The starting design is a 117-residue nanobody that sits against a largely helical patch of a Knr4/Smi1-like domain-containing protein from a Bacteroidota bacterium. Nothing here was measured in an experiment: structures and binding effects alike are computational predictions.

Target sequence: MPEVDTPTLPPEYYRWLETARRFPMLNVWREGVLCSVKLSYLLEPQRGERDLFAHLERVRRFFPEGYLPLAYDVFGNLLLWDMREGAVYLHWQGTPPSRRIKVAPSLEDLCEKLYYRPIH

Starting nanobody: DVQLVESGGGVVQPGGSLRLSCVASGYTFSEFVHGWYRQAPGKEREKVAHILLGGMTLYADSAKGRFTISRDESKNTVYLQMNSLRPEDTAAYYCRARDPEEDVTYWGQGTLVTVSS

Here is the predicted structure of the unmutated complex.
């Protein structure tokens, strides 16, 4: 049996991951309100609790083929990357998968929307 | 008030170099994403280079290997070093600053770059 290689993701994915580790906050418009989302749980191509590929099996059940899970927050809101068209979506927990909101047209554009504000 | 003031544009021959500067004021420099865009006559404004909050740089394919974006936080200034210039680089170049928290974008007035023989 061939040894399972972790698939190499495109360079823009690793740039996203590096950026999000330092700047995990994203603001998204929801029904006219600017909502803050903290991407507390980054999904990485490694074995373990935050294994991207383990979460991919769950995503495939509910979202179109070609979507890659990127991160989620403490409420279960899920950030998704459409690898075929390049856009990034946020799925609010408890809503139908079809109601996901486009937050950026690409991972590079998503990185422009990331920030960090410490709690005081 | 947020202000972005570009400078350094001019006329150069193909193969030449220019260094653009964008002096920023009216906000906390380290909290904004910065970039350079350009617009040639009759074309849409396009991305050239970005520098993110952590200092990571991103380039359009047309700029890779020839242009370098950088910043000096002590001077509230963003730079674009443009080398090996081509006639296709002729455009108005705009500094862009983005507040990711408030989801607001600010533009400078532009500086003209003309590359011609």
């Amino acid at each position: 049996m061939p040894e399972v290689d972790t698939p190499t993701l495109p360079p823009e994915y690793y740039r996203w991951l590096e950026t999000a580790r330092r700047f995990p906050m994203l603001n998204v418009w929801r029904e006219g309100v600017l909502c803050s989302v903290k991407l507390s749980y980054l999904l990485e191509p490694q074995r373990g609790e935050r294994d991207l590929f383990a979460h991919l099996e769950r995503v495939r059940r509910f979202f179109p083929e070609g979507y890659l899970p990127l991160a989620y927050d403490v409420f279960g809101n899920l950030l998704l990357w459409d690898m075929r068209e390049g856009a990034v979506y946020l799925h609010w927990q408890g809503t139908p998968p079809s109601r996901r909101i486009k937050v950026a047209p690409s991972l590079e554009d998503l990185c422009e929307k990331l920030y960090y504000r410490p709690i005081h | 008030d947020v202000q972005l003031v570009e400078s350094g544009g001019g006329v150069v021959q193909p193969g030449g170099s220019l260094r653009l500067s964008c002096v920023a004021s009216g906000y906390t420099f380290s909290e904004f994403v910065h970039g350079w865009y350009r617009q040639a006559p009759g074309k849409e404004r396009e991305k050239v280079a970005h520098i993110l909050l952590g200092g990571m740089t991103l380039y359009a394919d047309s700029a890779k290997g020839r242009f370098t974006i950088s910043r000096d936080e002590s001077k509230n200034t963003v730079y674009l070093q443009m080398n090996s210039l081509r006639p296709e680089d002729t455009a108005a170049y705009y500094c862009r600053a983005r507040d990711p928290e408030e989801d607001v974008t600010y533009w400078g007035q532009g500086t003209l770059v003309t590359v011609s023989s």

Numbering runs sequentially along each chain, without an antibody scheme. The binder's V33, K47, H50, L52 and R96 gather around the target's E112. Its CDR2 loop lies across target residues R15, E18, R22 and F23, while CDR3 reaches from the target's K113 and Y115 to the strand residues N27 and W29. Each mutant is made from, and compared with, the best design so far, called the baseline.

Problem: In which direction do L52I and L58F, both in CDR2, push binding?

Solution: Upward, by prediction, and this mutant becomes the baseline. I52 keeps leucine's packing against the target's C111 and E112 and adds T19. F58 still lies against the target's R15 and E108 and now reaches C111. Fuller packing may outweigh the loss of the binder's H50 hydrogen bond and D103 salt bridge, but neither mutation can be credited alone.

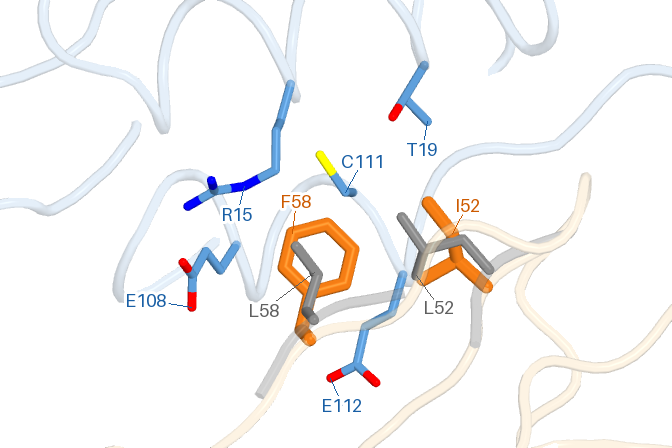
L52I and L58F beside target residues R15, T19, E108, C111 and E112, with old side chains gray, new ones orange and the target's residues blue. The close-ups each come from a single predicted structure, whose polar contacts are dashed; some don't hold up in repeat predictions, and the text doesn't count them.

Problem: If the baseline acquires D103E in CDR3, which way would binding move?

Solution: Probably nowhere; the prediction stays about flat. Aspartate hydrogen-bonds to the target's W29. The longer glutamate gives that up for a salt bridge with the target's K113, and both touch its L34. The trade appears even, and D103 stays.

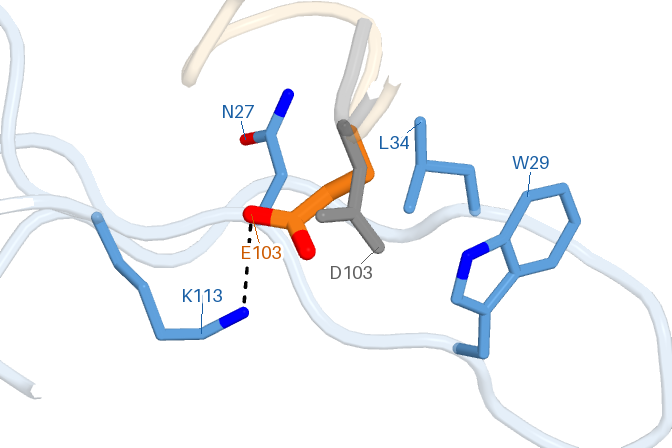
D103E with target residues N27, W29, L34 and K113.

Problem: How would you characterise the binding outcome of H50R in CDR2?

Solution: Improved predicted binding, so R50 is carried forward. Histidine only grazes the target's E108 and E112, whereas arginine forms salt bridges with E108, D109 and E112. A long, positively charged side chain seems well suited to this acidic face of the helix. The binder's D103 also regains its salt bridge to the target's K113.

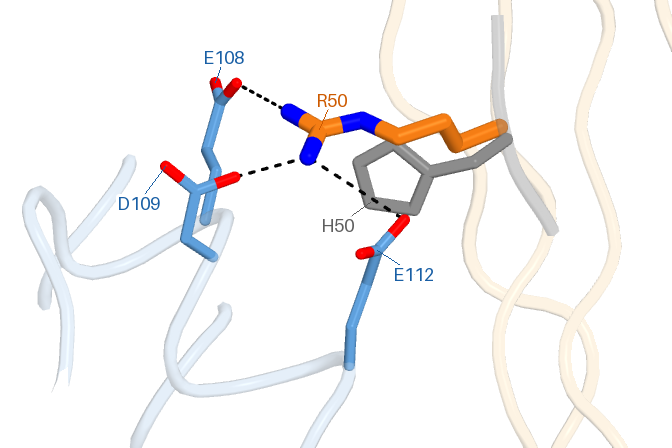
H50R with target residues E108, D109 and E112.

Problem: What is your verdict on G54Y in CDR2: a help, a hindrance, or neither?

Solution: A large hindrance to predicted binding. Glycine only brushes the target's R22 and F23, while tyrosine rests against both, plus E18 and T19. These added contacts do not explain the loss. Perhaps the loop needs a backbone shape that glycine adopts more easily. G54 stays.

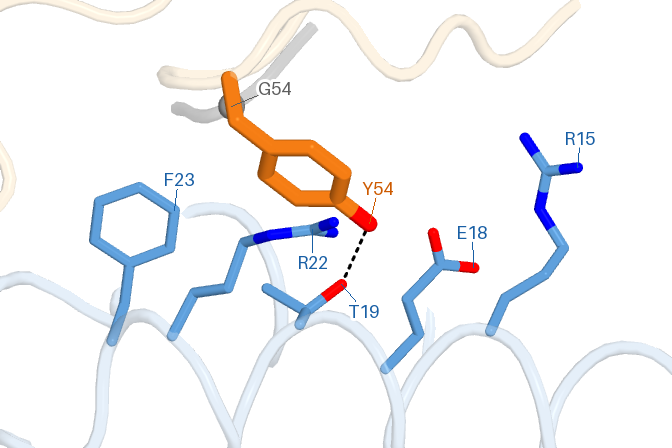
G54Y with target residues R15, E18, T19, R22 and F23.

Problem: Which direction does affinity move with R98Y in CDR3?

Solution: Upward, as computed, and Y98 joins the baseline. Arginine holds a positive charge near the target's K113, which is also positive. Tyrosine is neutral and lays its ring against the target's E112 and K113. Relief of repulsion and new packing probably both contribute, even though the binder's R50 and I52 each lose some packing.

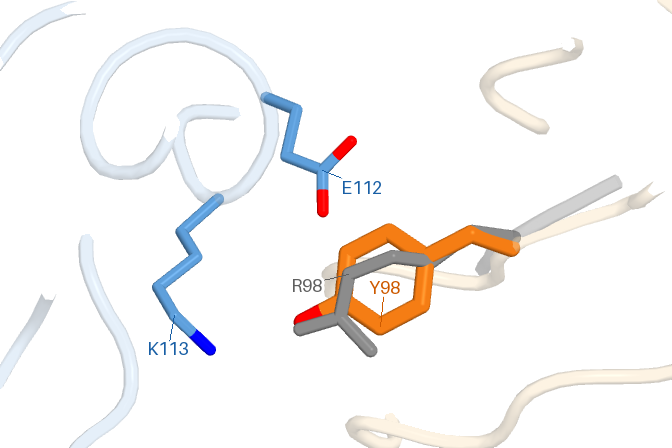
R98Y with target residues E112 and K113.

Problem: In which direction do Y98N and D103E, together in CDR3, push binding?

Solution: Far downward, by prediction, and neither is kept. The small asparagine loses tyrosine's packing on the target's K113 and scarcely reaches E112. E103 keeps the salt bridge to K113 but exchanges the hydrogen bond to the target's W29 for contact with L34. Since D103E alone is about neutral on an earlier baseline, the missing ring is the likelier cause, though Y98N is not tested alone.

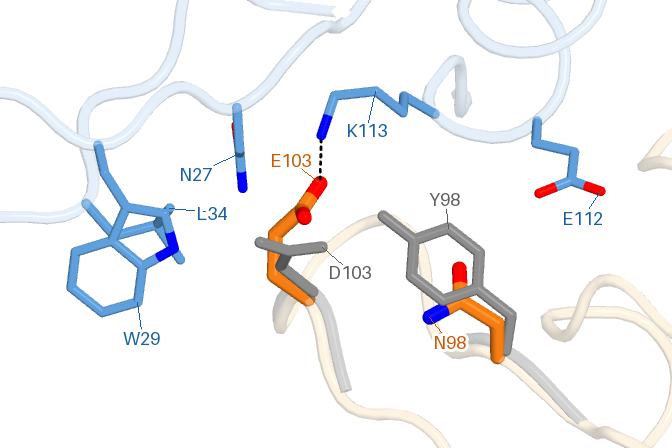
Y98N and D103E with target residues N27, W29, L34, E112 and K113.

Problem: Suppose the baseline acquires L53Y in CDR2. Where would binding go?

Solution: Downward, the prediction says, so L53 remains. Leucine nestles against the target's F23 and Y115. Tyrosine keeps both and adds L114, so the contacts give no clear reason. This hydrophobic spot may accommodate a compact aliphatic side chain better than a long ring with a polar tip.

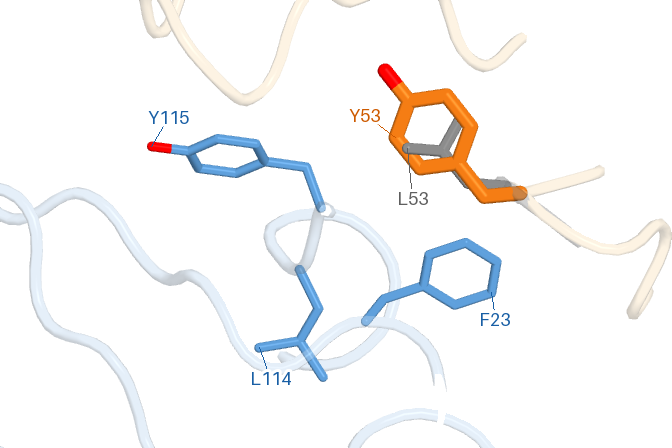
L53Y with target residues F23, L114 and Y115.

Problem: How would you describe the binding outcome of E101T in CDR3?

Solution: Essentially unchanged predicted binding, and the baseline keeps E101. Threonine preserves the backbone hydrogen bond to the target's N27 and the packing on Y115, but loses the salt bridge to R117. That bridge may be worth little, or a new hydrogen bond from the binder's Y98 to the target's K113 may compensate.

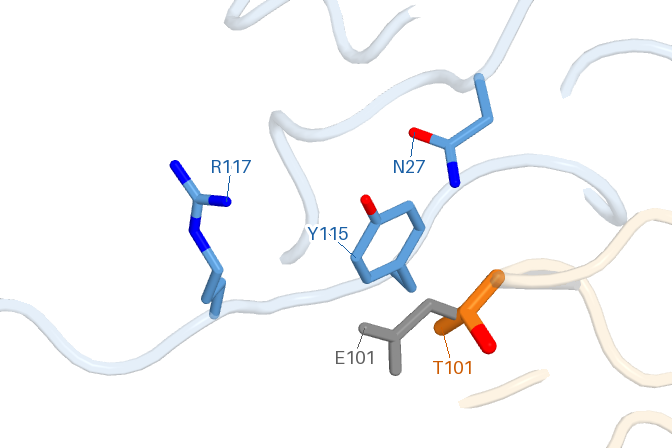
E101T with target residues N27, Y115 and R117.

Problem: Is V33L in CDR1 a help, a hindrance, or neither?

Solution: A severe hindrance to modelled binding, so V33 stays. Valine and leucine both press against the target's E112, and in the mutant the binder's R50 packs there too. No lost contact accounts for the drop. One possibility is that the crowded space around E112 fits short, branched valine and is strained by an extra carbon.

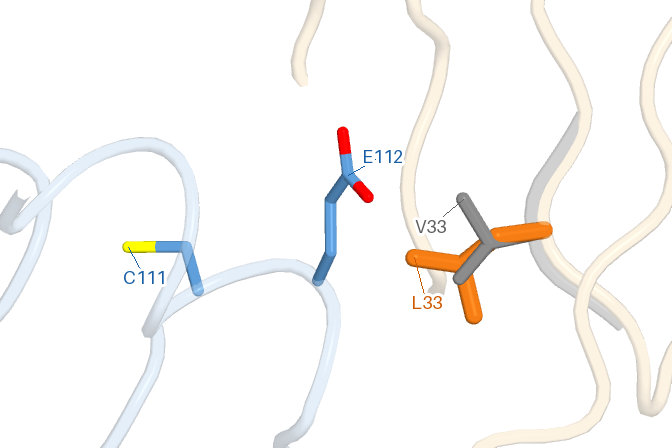
V33L with target residues C111 and E112.

Problem: Which way does affinity move with Y98W in CDR3?

Solution: Sharply downward, as computed, and Y98 is retained. Where tyrosine lies against the target's E112 and K113, tryptophan hardly meets E112, and the nanobody shifts. The binder's V33 loses its packing on E112, and its R96 and D103 lose their salt bridges. The double ring is probably too bulky to fit without dislodging its neighbours.

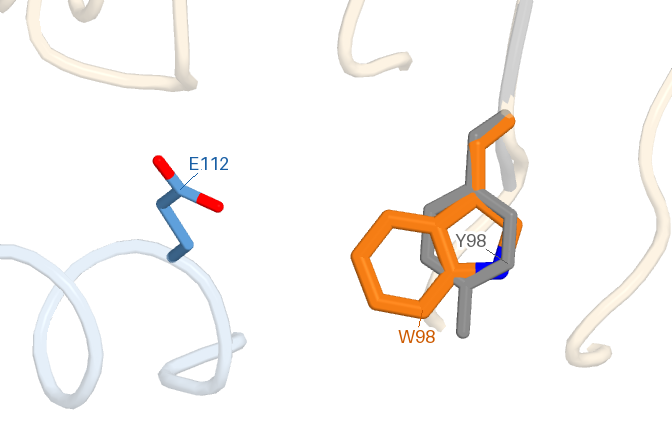
Y98W with target residue E112, the old binder laid onto the new pose.

Problem: In which direction do F58S in CDR2 and R96K in CDR3 push binding?

Solution: Downward, by prediction, so both are dropped. Serine touches and hydrogen-bonds to the target's E108 but gives up phenylalanine's contacts with R15 and C111. Lysine keeps arginine's salt bridge to the target's E112. Among other rearrangements, the binder's K47 loses its bridge to the target's D109. Lost aromatic packing is a plausible cause, but the two mutations cannot be separated here.

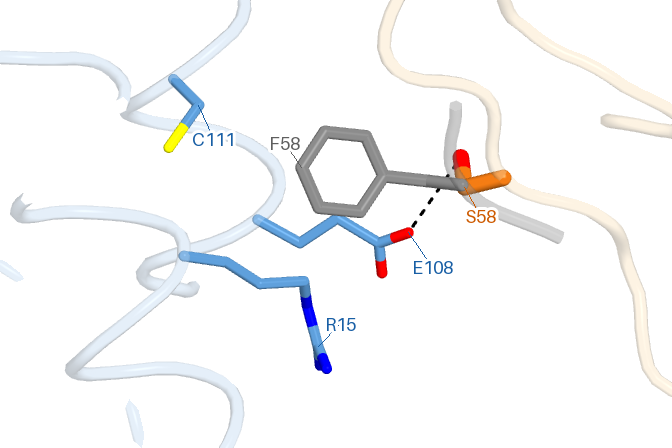
F58S with target residues R15, E108 and C111.

Problem: If the baseline takes on R96F in CDR3, which way would binding move?

Solution: Downward is the expectation, and R96 stays. Arginine pairs with the target's E112, while phenylalanine finds no lasting contact with the target. The binder's framework residue K47 picks up a salt bridge to E112, but apparently that does not replace the missing charge.

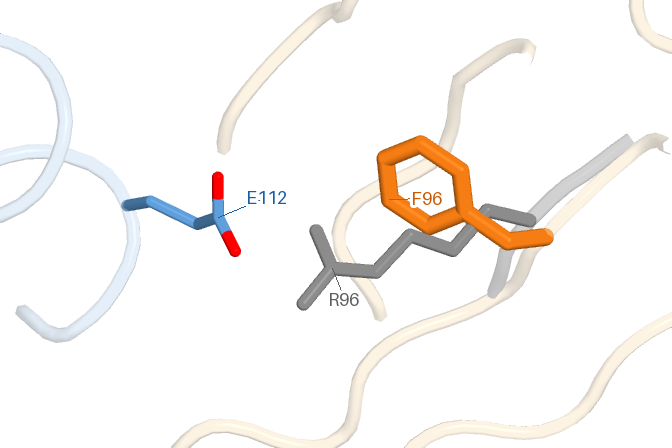
R96F with target residue E112.

Problem: What is the binding outcome of P100I in CDR3?

Solution: Impaired predicted binding, so P100 is kept. Isoleucine touches the target's K113 and Y115 just as proline does, but the binder's Y98 loses its packing on K113. Proline restricts the backbone, and may thereby hold the loop in a shape that positions the nearby tyrosine.

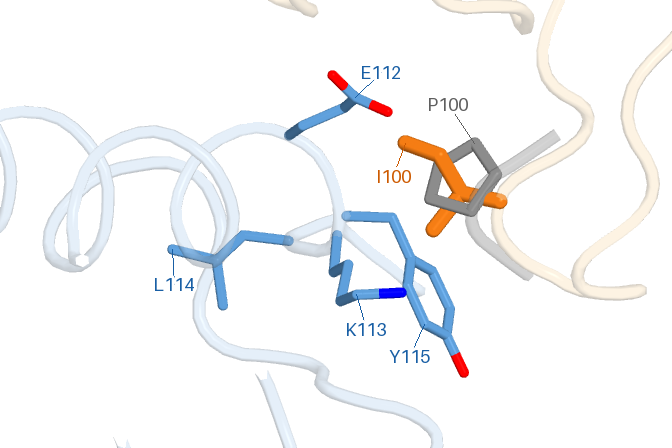
P100I with target residues E112, K113, L114 and Y115.

Problem: Could you give a verdict on R50E in CDR2: help, hindrance, or neither?

Solution: A major hindrance to predicted binding, and R50 remains. The salt bridges to the target's E108, D109 and E112 vanish, and the nanobody adopts a different pose. There E50 touches and hydrogen-bonds to the target's Y41, close to the like charge of the target's E49. The acidic helix most likely repels glutamate for the same reason that it attracts arginine.

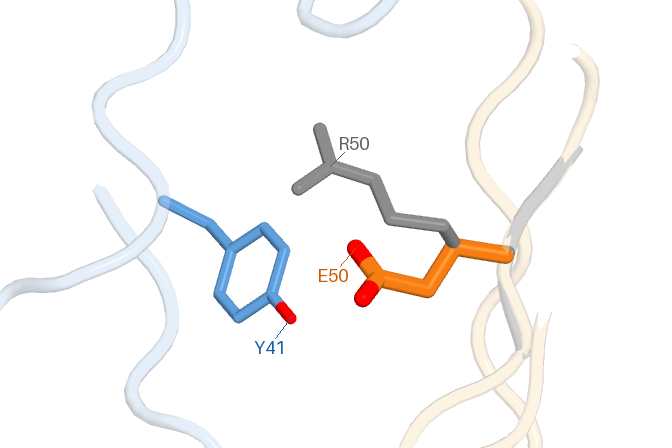
R50E with target residue Y41, the old binder laid onto the new pose.

Problem: Which direction does affinity move with G54R in CDR2 and E102R in CDR3?

Solution: Downward, as modelled, and neither is carried forward. In this baseline, glycine makes a backbone hydrogen bond to the target's R22. R54 instead gains a salt bridge and hydrogen bond with the target's E18 and packs along E18, T19 and F23, but brings positive charge near R22. Binder position 102 only skims the target's L34 either way. The result fits a preference for glycine at 54, although E102R may contribute.

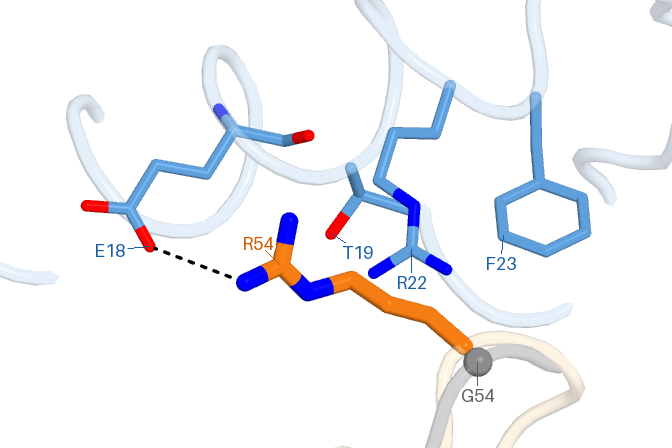
G54R with target residues E18, T19, R22 and F23.

Problem: Which way do Y98W and D103F, both in CDR3, push binding?

Solution: Steeply downward, by prediction, leaving the baseline as it is. W98 touches the target's E112 but loses K113. F103 spreads over the target's N27, W29 and L34 at the cost of aspartate's hydrogen bond and salt bridge. The nanobody shifts, and its P100 leaves the target's Y115. Y98W alone already causes a large predicted loss, so this says little about D103F.

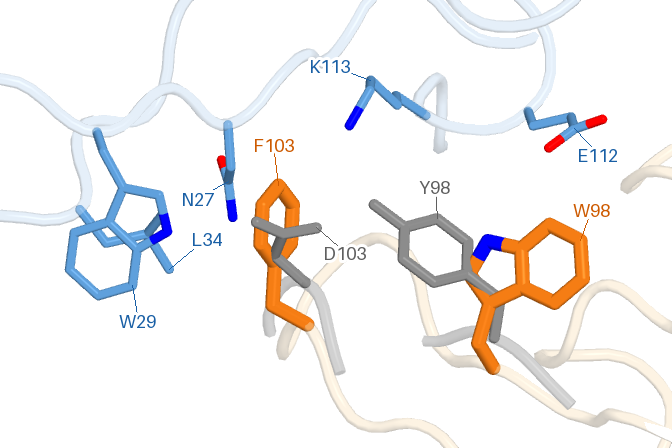
Y98W and D103F with target residues N27, W29, L34, E112 and K113.

Problem: Imagine the baseline with R96Q in CDR3. Where would binding move?

Solution: Far downward, the prediction says, so R96 stays. Neutral glutamine loses the salt bridge to the target's E112 and makes no stable contact in its place. The binder's R50 also loses its bridge to the target's E108. Together with R96F, this suggests that the position needs positive charge, for which neither polarity nor bulk substitutes.

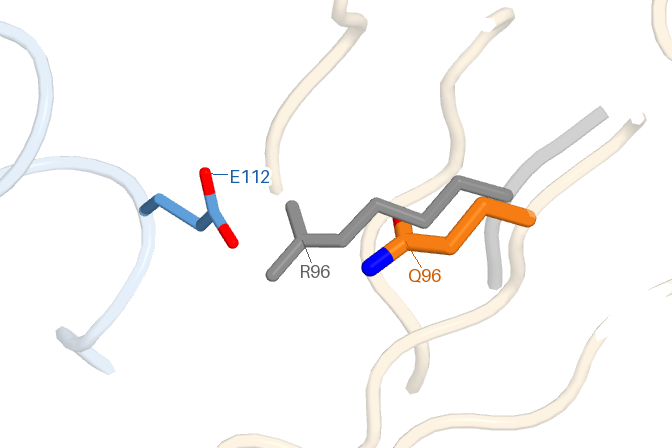
R96Q with target residue E112.

The best design overall carries H50R, L52I, L58F and R98Y. It is predicted to bind far better than the start, and its interface is modelled with confidence.

Final nanobody: DVQLVESGGGVVQPGGSLRLSCVASGYTFSEFVHGWYRQAPGKEREKVARIILGGMTFYADSAKGRFTISRDESKNTVYLQMNSLRPEDTAAYYCRAYDPEEDVTYWGQGTLVTVSS

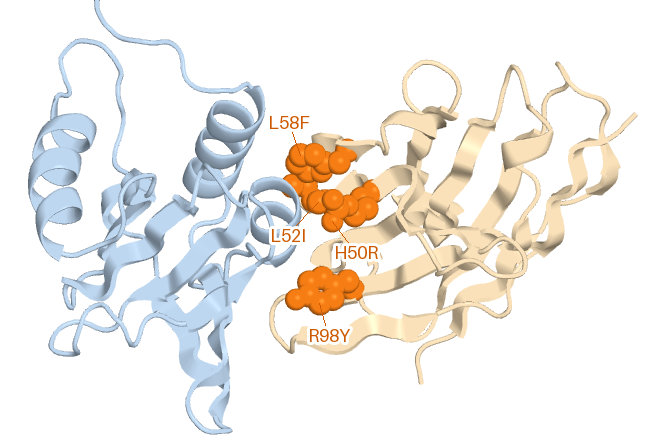
The whole final complex, with the target pale blue, the binder pale orange and the side chains that differ from the start as orange spheres.

Above all, the predictions favor positive charge facing the target's acidic E108, D109 and E112. Arginines at binder positions 50 and 96 supply it, supported by K47. Around them, the predictions favor closely fitted packing: valine at 33 against the target's E112, leucine at 53 against F23 and Y115, and isoleucine at 52 with phenylalanine at 58, introduced as a pair, over C111. At 98, tyrosine suits the space beside the target's K113 best of the residues tried.

Glycine at binder position 54 and proline at 100 are also favored, possibly for loop shape. There is some latitude at 101, where threonine is tolerated, and at 103, where glutamate is tolerated on an early baseline. The predictions argue against negative charge at 50, neutral residues at 96, positive charge or tryptophan at 98, and extra bulk at 33, 53 or 54, even when the larger side chain touches more of the target.